A binder for this site on the head decoration protein from Bacillales faced a surface of mixed chemistry. Valine and isoleucine side chains lay among threonine hydroxyls on the target's strands, with charged residues nearby, so covering the nonpolar groups also meant accommodating the polar ones. All structures and binding effects described here were computed, and none was measured.

Target sequence: MNLNTRKDTVVSGKEILRDSVGLKTVTVTLDYTAFTAGIIPAGTSLIFDTTTKKTRPFDKTKDAASNEQVSLLFRDIRIDTNDVQAVGLVGGYVKESKCPAILPEFKAKAKMLDIR

Starting binder sequence: SHAMRRALRLVERLLRRFEKAGGSKKALKRFKRRLKRLVRKLKRRLRHNKRKQRLLDRIDRIIDKFDLNPESEEDMMEDAINKIALIEATINQ

Modelled complex:
């Protein structure tokens, strides 16, 4: 991780932003049982799960009709056998090319994110 | 707020000192101590602002959760950076 060569910021996750204007974030608890152990890349599509009360990957089939909070993971996060608190991006201007594939179903729900 | 934005700049300087020290357990303990002192100073300065007190309590709890026994220096650094991101998000909400 090399903050000095990329940005004048505290956190490297800002690479998925086109602009810092209109930035809106939440804190989320990532449910470790819902992820493959390892690095979850910044820009991963997330949703709040009402059963677990935790945040997990957005699923096309399960979440198509959901009104629950969606977000994009703000920075790369290592997860293994424990839940991790992280930052979720809920509003702002996103560089889609810096994110893992984002489904149209997610974009339709992420009303405060300008994903291009 | 003005005071909280200045706090973020100080947090950034403390993080850079920790990174420069190589991310050792000793350096992380110093970083944690310095962050805790900053929170205590802000709690005194903002003692009449109940909303800011609750915000500082949340930040204090994030600082308390630094992993002092990580499996590697890389894991220690990654954990610390994530905690700083959480602090930044908390201040900016």
């Amino acid at each position: 991780m090399n903050l000095n060569t990329r940005k004048d910021t505290v956190v490297s996750g800002k690479e998925i932003l086109r602009d810092s204007v209109g930035l809106k974030t939440v804190t989320v608890t990532l449910d470790y049982t819902a992820f493959t152990a390892g690095i979850i890349p910044a820009g991963t599509s997330l949703i709040f799960d009402t059963t677990t009360k935790k945040t997990r990957p957005f699923d096309k089939t399960k979440d198509a009709a959901s009104n629950e909070q969606v977000s994009l993971l703000f920075r790369d996060i290592r997860i293994d056998t424990n839940d991790v608190q992280a930052v979720g991006l809920v509003g702002g201007y996103v560089k889609e090319s810096k994110c893992p594939a984002i489904l149209p179903e997610f974009k339709a729900k992420a009303k405060m994110l300008d994903i291009r | 707020s003005h005071a909280m934005r200045r706090a973020l700049r100080l947090v950034e300087r403390l993080l850079r000192r920790f990174e420069k020290a190589g991310g050792s357990k000793k350096a992380l303990k110093r970083f944690k101590r310095r962050l805790k002192r900053l929170v205590r100073k802000l709690k005194r300065r903002l003692r009449h602002n109940k909303r800011k007190q609750r915000l500082l309590d949340r930040i204090d709890r994030i600082i308390d959760k630094f992993d002092l026994n990580p499996e590697s220096e890389e894991d220690m650094m990654e954990d610390a950076i994530n905690k700083i991101a959480l602090i930044e998000a908390t201040i900016n909400q």

The 93-residue minibinder met the target mainly through helix 4, with a further contact from helix 1. Each candidate was made from the baseline, the best design at that point, and compared with it.

The first candidate changed E to A at position 78 in helix 4, where the glutamate formed a salt bridge with target R78. The modelled interaction got weaker. The binder could not be placed with confidence, perhaps because alanine was too short to offer any contact in place of the one removed.

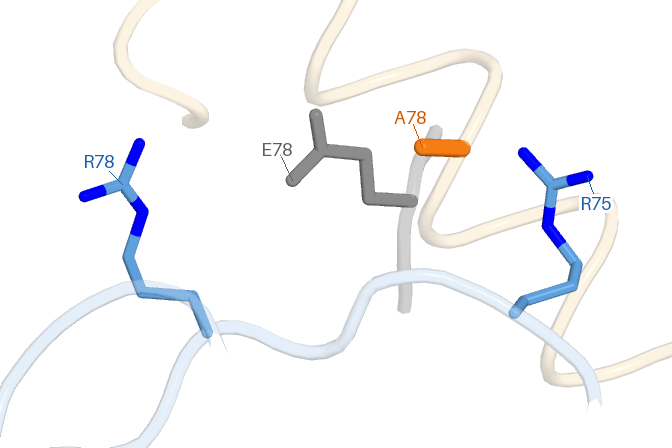
E to A at position 78 near target R75 and R78, with the old side chain gray, the new one orange and target residues blue. Here and below, any dashes link polar atoms that lie close in one sampled model; only those that persist from model to model count as bonds in the text.

The next candidate combined N to S at position 82 with T to H at position 90. Binder N82 lay against target I77 and hydrogen-bonded to the backbone of target Q85, while T90 grazed target T27. The predicted interaction became much weaker, with no reliable arrangement of the complex. Serine may have fallen short of that backbone, although neither edit was isolated.

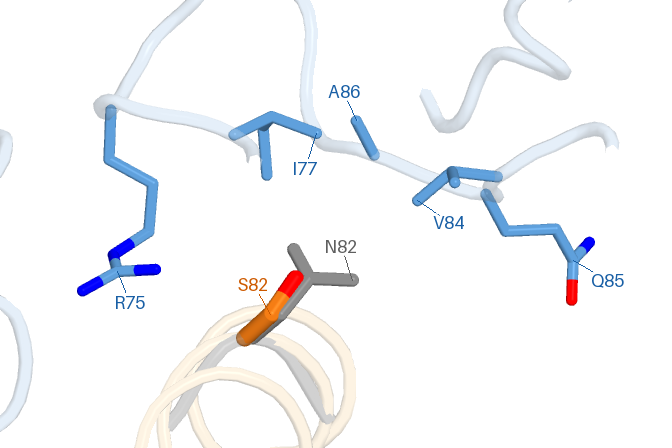
N to S at position 82, overlaid on the earlier pose, with target I77 and Q85.

An edit of Q to T at position 93 altered the binder's terminal residue, which lightly brushed target T25, V26 and T27. This weakened the modelled interaction and left the binder's placement uncertain. Such marginal contacts did not explain the loss.

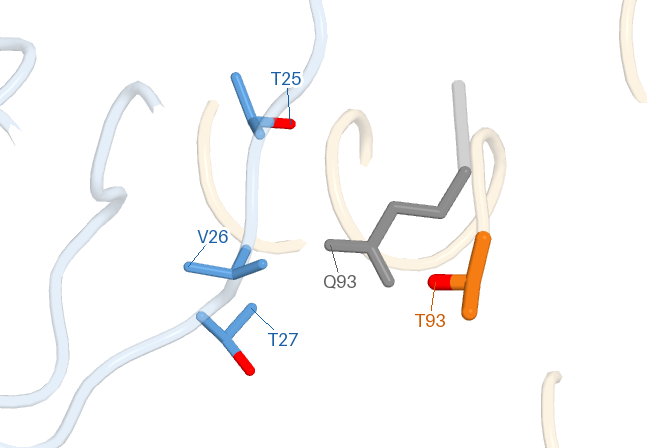
Q to T at position 93, with target T25, V26 and T27.

Binder L86 sat among target T27, Q85, A86 and V87. With L to Q at position 86, the computed interaction was far weaker, and no dependable pose emerged. Glutamine is close to leucine in size, which suggested that this patch favored a nonpolar surface over an amide.

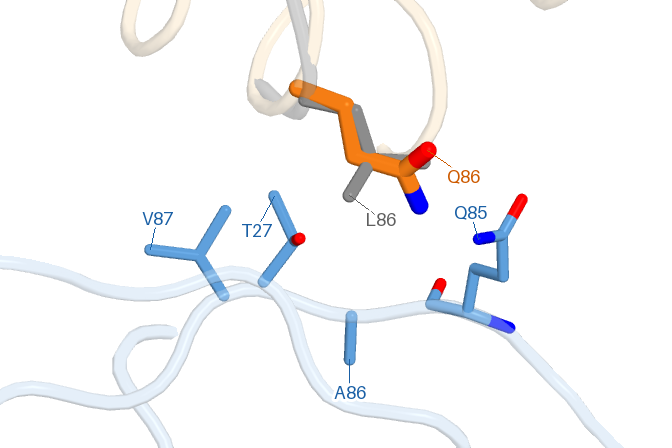
L to Q at position 86, overlaid on the earlier pose, with target T27, Q85, A86 and V87.

Another candidate paired D to W at position 75 with E to Q at position 78. Both original acids formed salt bridges with target R78. The modelled interaction weakened sharply, and the complex was poorly defined. Lost charge pairing or the bulk of tryptophan could have been responsible.

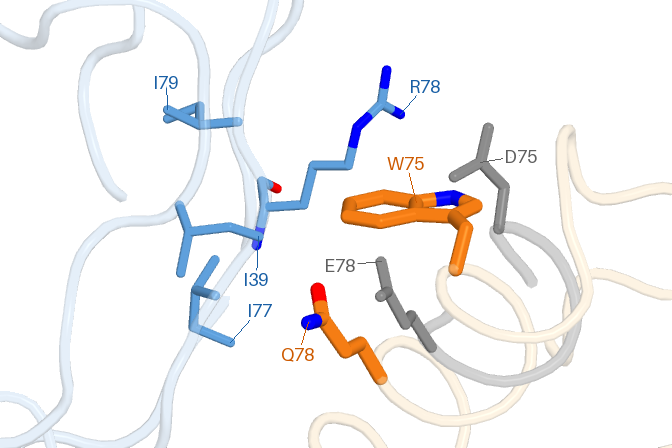
D to W at position 75 and E to Q at position 78, with target I39, I77 and R78.

The edit L to R at position 86 again replaced the leucine lying against target T27, Q85, A86 and V87. A much weaker interaction was predicted, without a trustworthy pose. Burying a long, charged side chain against the target's alanine and valine was probably costly.

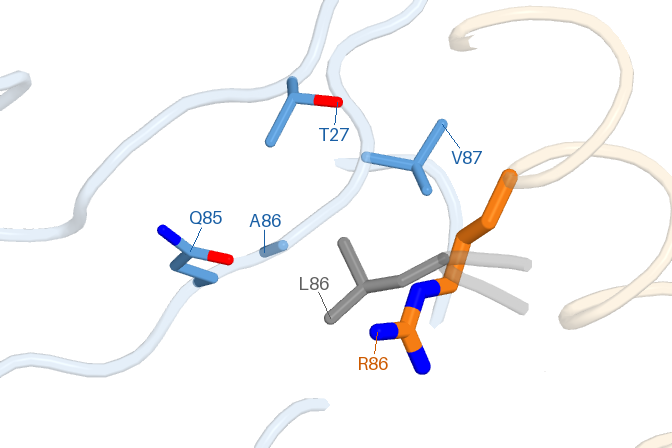
L to R at position 86, with target T27, Q85, A86 and V87.

Next came E to D at position 12 together with A to L at position 89. Binder E12, in helix 1, rested on target V10, and A89, in helix 4, on target V87. The modelled interaction got far weaker, and the binder had no clear placement. Leucine may have crowded the target's strands, though the shortened acid could also have contributed.

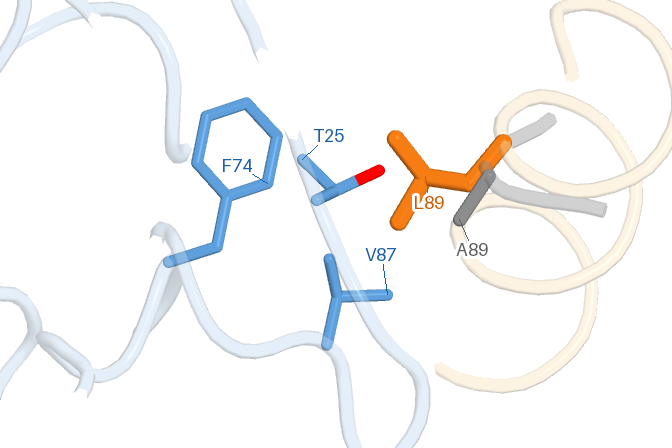
A to L at position 89, overlaid on the earlier pose, with target T25, F74 and V87.

A candidate with I to A at position 81 and A to N at position 89 altered a faint contact with target R75 and the contact with target V87, respectively. The predicted interaction was essentially unchanged, and the baseline was kept. In a shifted pose, binder A81 met target V10 and N89 hydrogen-bonded to target T25 and T27. Those threonines apparently could accept a polar partner, although opposing effects of the edits may have cancelled.

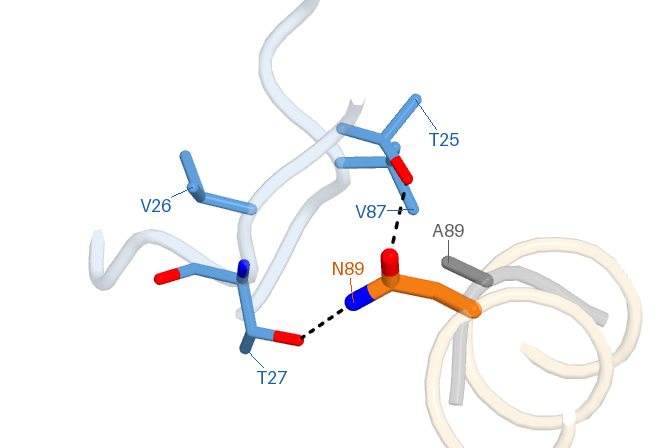
A to N at position 89, with target T25, V26, T27 and V87.

The edit I to L at position 81 exchanged the isoleucine that skimmed target R75 for its isomer. The modelled interaction got stronger, and this candidate became the baseline. Binder L81 settled against target V11 and R75. Moving the branch point away from the backbone probably gave the same nonpolar volume a better fit to the valine and arginine.

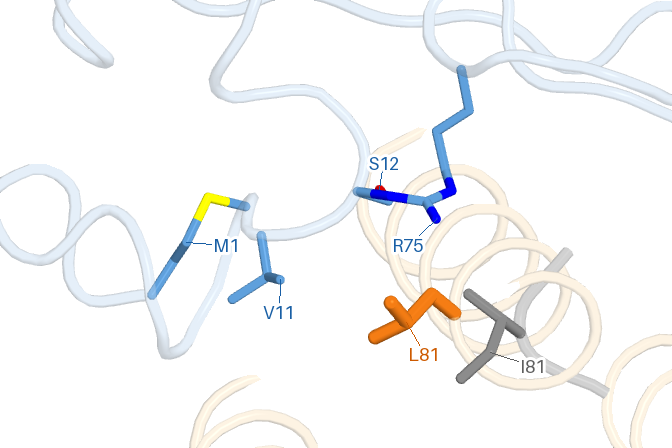
I to L at position 81, with target V11 and R75.

On the baseline now carrying L81, A to Y at position 89 replaced the methyl group resting on target V87. The computed interaction became far weaker. No convincing complex resulted, plausibly because an aromatic ring needed more room than lay between the binder's helix and the target's strands.

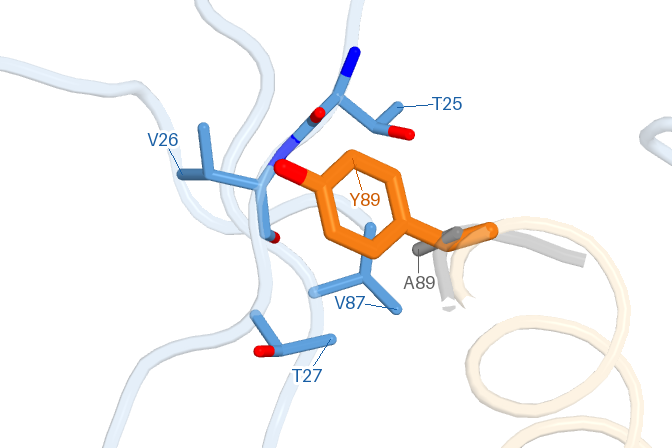
A to Y at position 89, overlaid on the earlier pose, with target T25, T27 and V87.

The following candidate joined N to D at position 82 with A to T at position 85. Binder N82 contacted target I77, and A85 lay just within reach of target F74, R75 and V87. Together the edits greatly weakened the modelled interaction and left the pose unresolved. A charge beside isoleucine or added bulk at position 85 might have accounted for this.

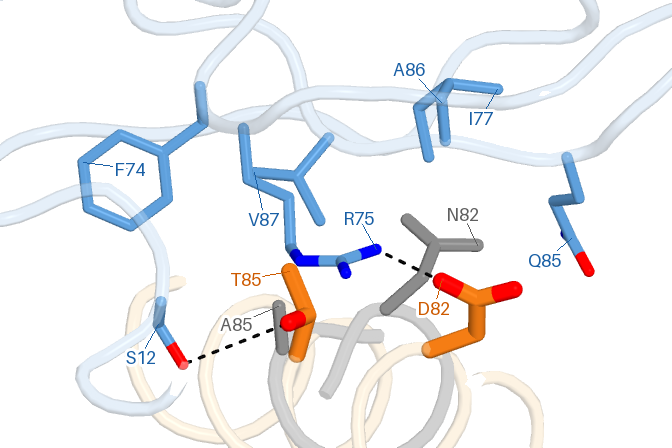
N to D at position 82 and A to T at position 85, with target F74, R75, I77 and V87.

E to K at position 12 was tried with L to I at position 86. Binder E12 had no lasting target contact in this baseline, whereas L86 met target T27, Q85, A86 and V87. The predicted interaction was weaker. Binder K12 found no steady partner, I86 lost target T27, and L81 lost target V11. This hinted that shape mattered at position 86 alongside hydrophobicity, though the charge reversal could not be excluded.

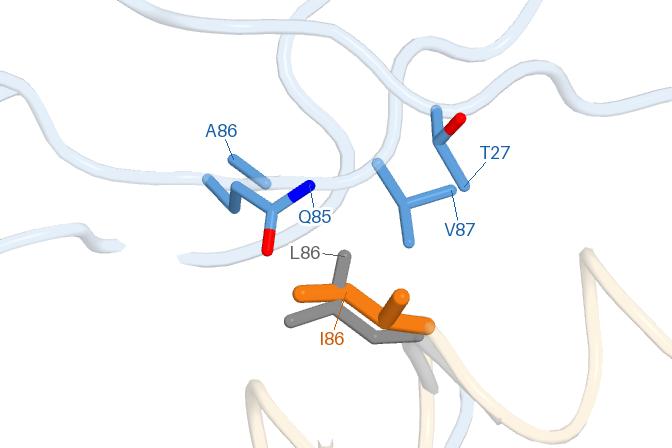
L to I at position 86, with target T27, Q85, A86 and V87.

Changing T to Q at position 90 lengthened a side chain that made only glancing contact with target T27. The modelled interaction weakened greatly, and the binder could not be reliably positioned. The original contact offered little explanation for so large an effect.

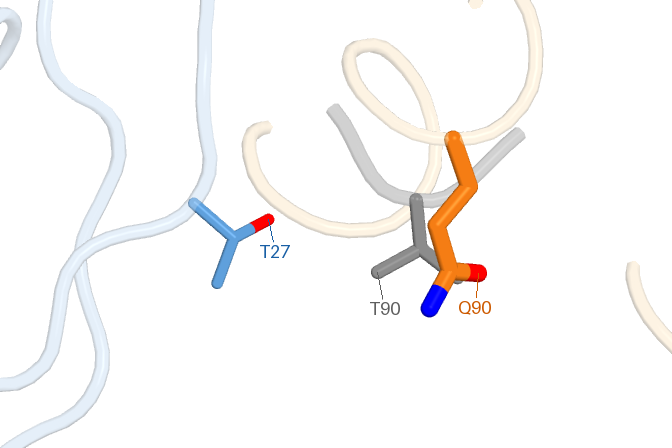
T to Q at position 90, with target T27.

A to L at position 89 was then made alone, at the alanine adjoining target V87. The computed interaction came out much weaker, with no secure pose. Leucine was therefore unfavorable without any edit at position 12, probably because it was too bulky for the space.

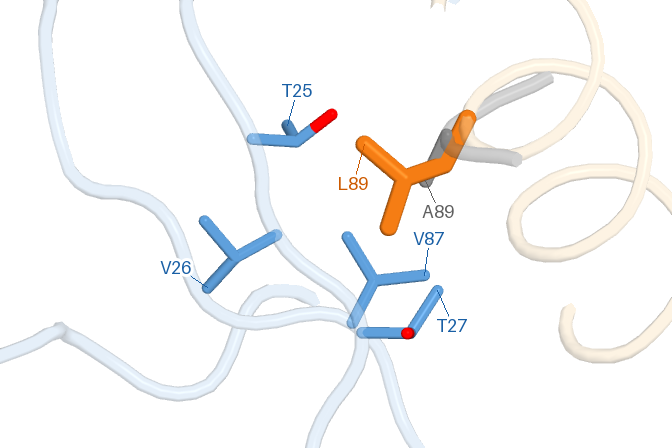
A to L at position 89, overlaid on the earlier pose, with target T25, V26, T27 and V87.

In helix 1, L to M at position 15 accompanied E to L at position 19. Binder L15 had no persistent target contact, and E19 brushed target V11. The modelled interaction got weaker. The pose moved and neither new residue steadily engaged the target, so the contacts left the cause unclear.

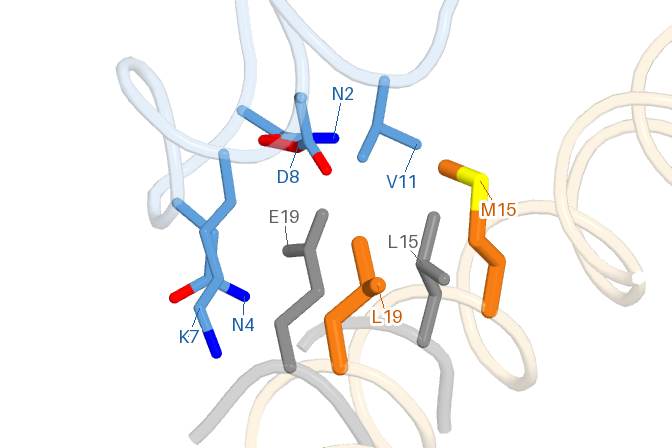
L to M at position 15 and E to L at position 19, with target K7, D8 and V11.

With A to D at position 89, an acid replaced the alanine beside target V87. A far weaker interaction was predicted, and the geometry of the complex was uncertain. The carboxylate probably had to shed water in a stretch of the target that offered no compensating positive charge.

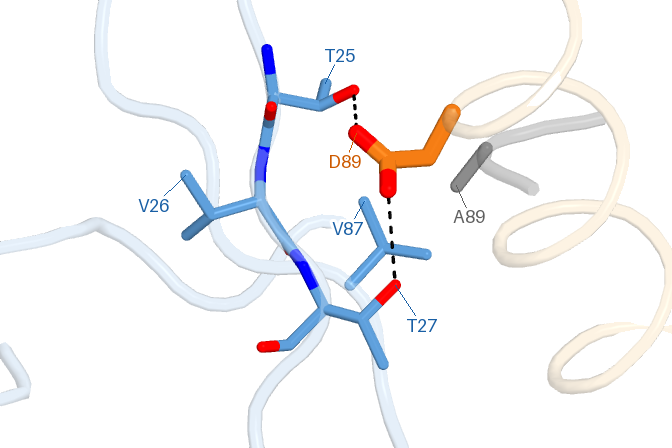
A to D at position 89, with target T25, V26, T27 and V87.

Another candidate combined K to N at position 65 with A to T at position 89. Binder K65, in helix 3, made no consistent target contact, while A89 touched target V87. The modelled interaction grew stronger, and both edits entered the baseline. Binder T89 hydrogen-bonded to target T25 and fitted against target T25, V26 and T27, while N65 remained unengaged. Threonine's compact mix of hydroxyl and methyl plausibly suited this strand, but its contribution was not isolated.

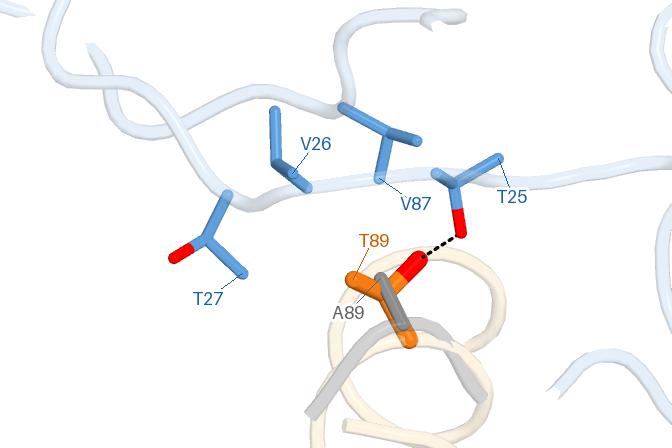
A to T at position 89, with target T25, V26, T27 and V87.

V to L at position 11 was then paired with L to T at position 86. The binder's V11 grazed target V10, and its L86 covered target T27, Q85, A86 and V87. The predicted interaction turned much weaker, with no well-defined pose. Threonine was probably too short and polar to replace leucine, although the helix 1 edit may have shared in the loss.

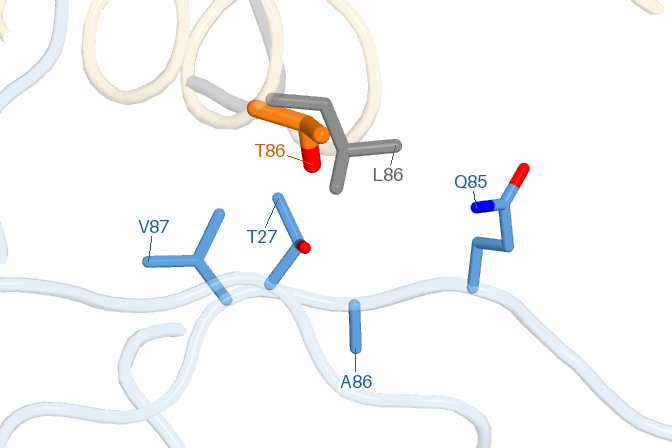
L to T at position 86, overlaid on the earlier pose, with target T27, Q85, A86 and V87.

The edit E to L at position 78 removed a glutamate that, in this baseline, formed a salt bridge with target R75. The modelled interaction got stronger, and the edit was kept. The pose shifted, with binder L78 lying against target I39 and D76, while binder D75 gained close contact with target R78 and A85 with target V87. Leucine apparently supplied enough nonpolar contact to outweigh the lost salt bridge, something the shorter alanine had probably lacked.

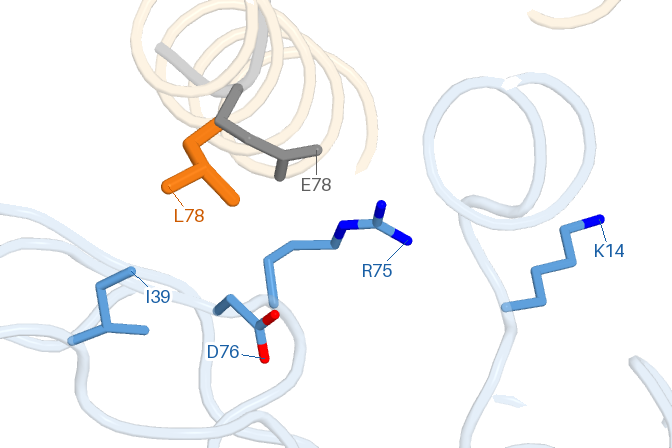
E to L at position 78, with target K14, I39, R75 and D76.

This candidate was the best overall, with a far stronger predicted interaction than the starting design. It carried K to N at position 65, E to L at position 78, I to L at position 81 and A to T at position 89.

Final binder sequence: SHAMRRALRLVERLLRRFEKAGGSKKALKRFKRRLKRLVRKLKRRLRHNKRKQRLLDRIDRIIDNFDLNPESEEDMMLDALNKIALIETTINQ

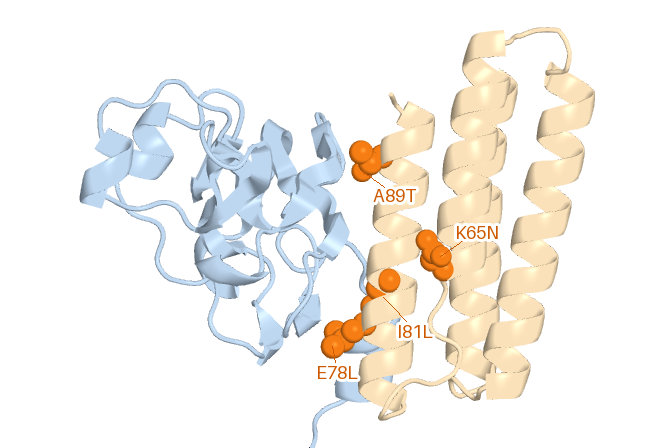
The final complex, with the target pale blue, the binder pale orange and side chains that differ from the start as orange spheres.

The predictions favored an interface carried by binder helix 4, with leucine at position 78 against target I39 and D76, at position 81 against target R75, and at position 86 among target T27, Q85, A86 and V87. Position 89 suited a small, uncharged residue, with threonine able to hydrogen-bond to target T25. The favored design also retained binder D75 paired with target R78, N82 bonded to the backbone of target Q85, and a small A85 against target F74, R75 and V87, although these were never edited singly. Binder E12 added a salt bridge to target K14, and binder E19 and M77 contacted target V11 and V10, respectively.

The predictions disfavored bulky or acidic residues at binder position 89, polar or charged residues at 86, and alanine at 78. They also disfavored glutamine at 90 and threonine at 93, even though the original residues there scarcely reached the target.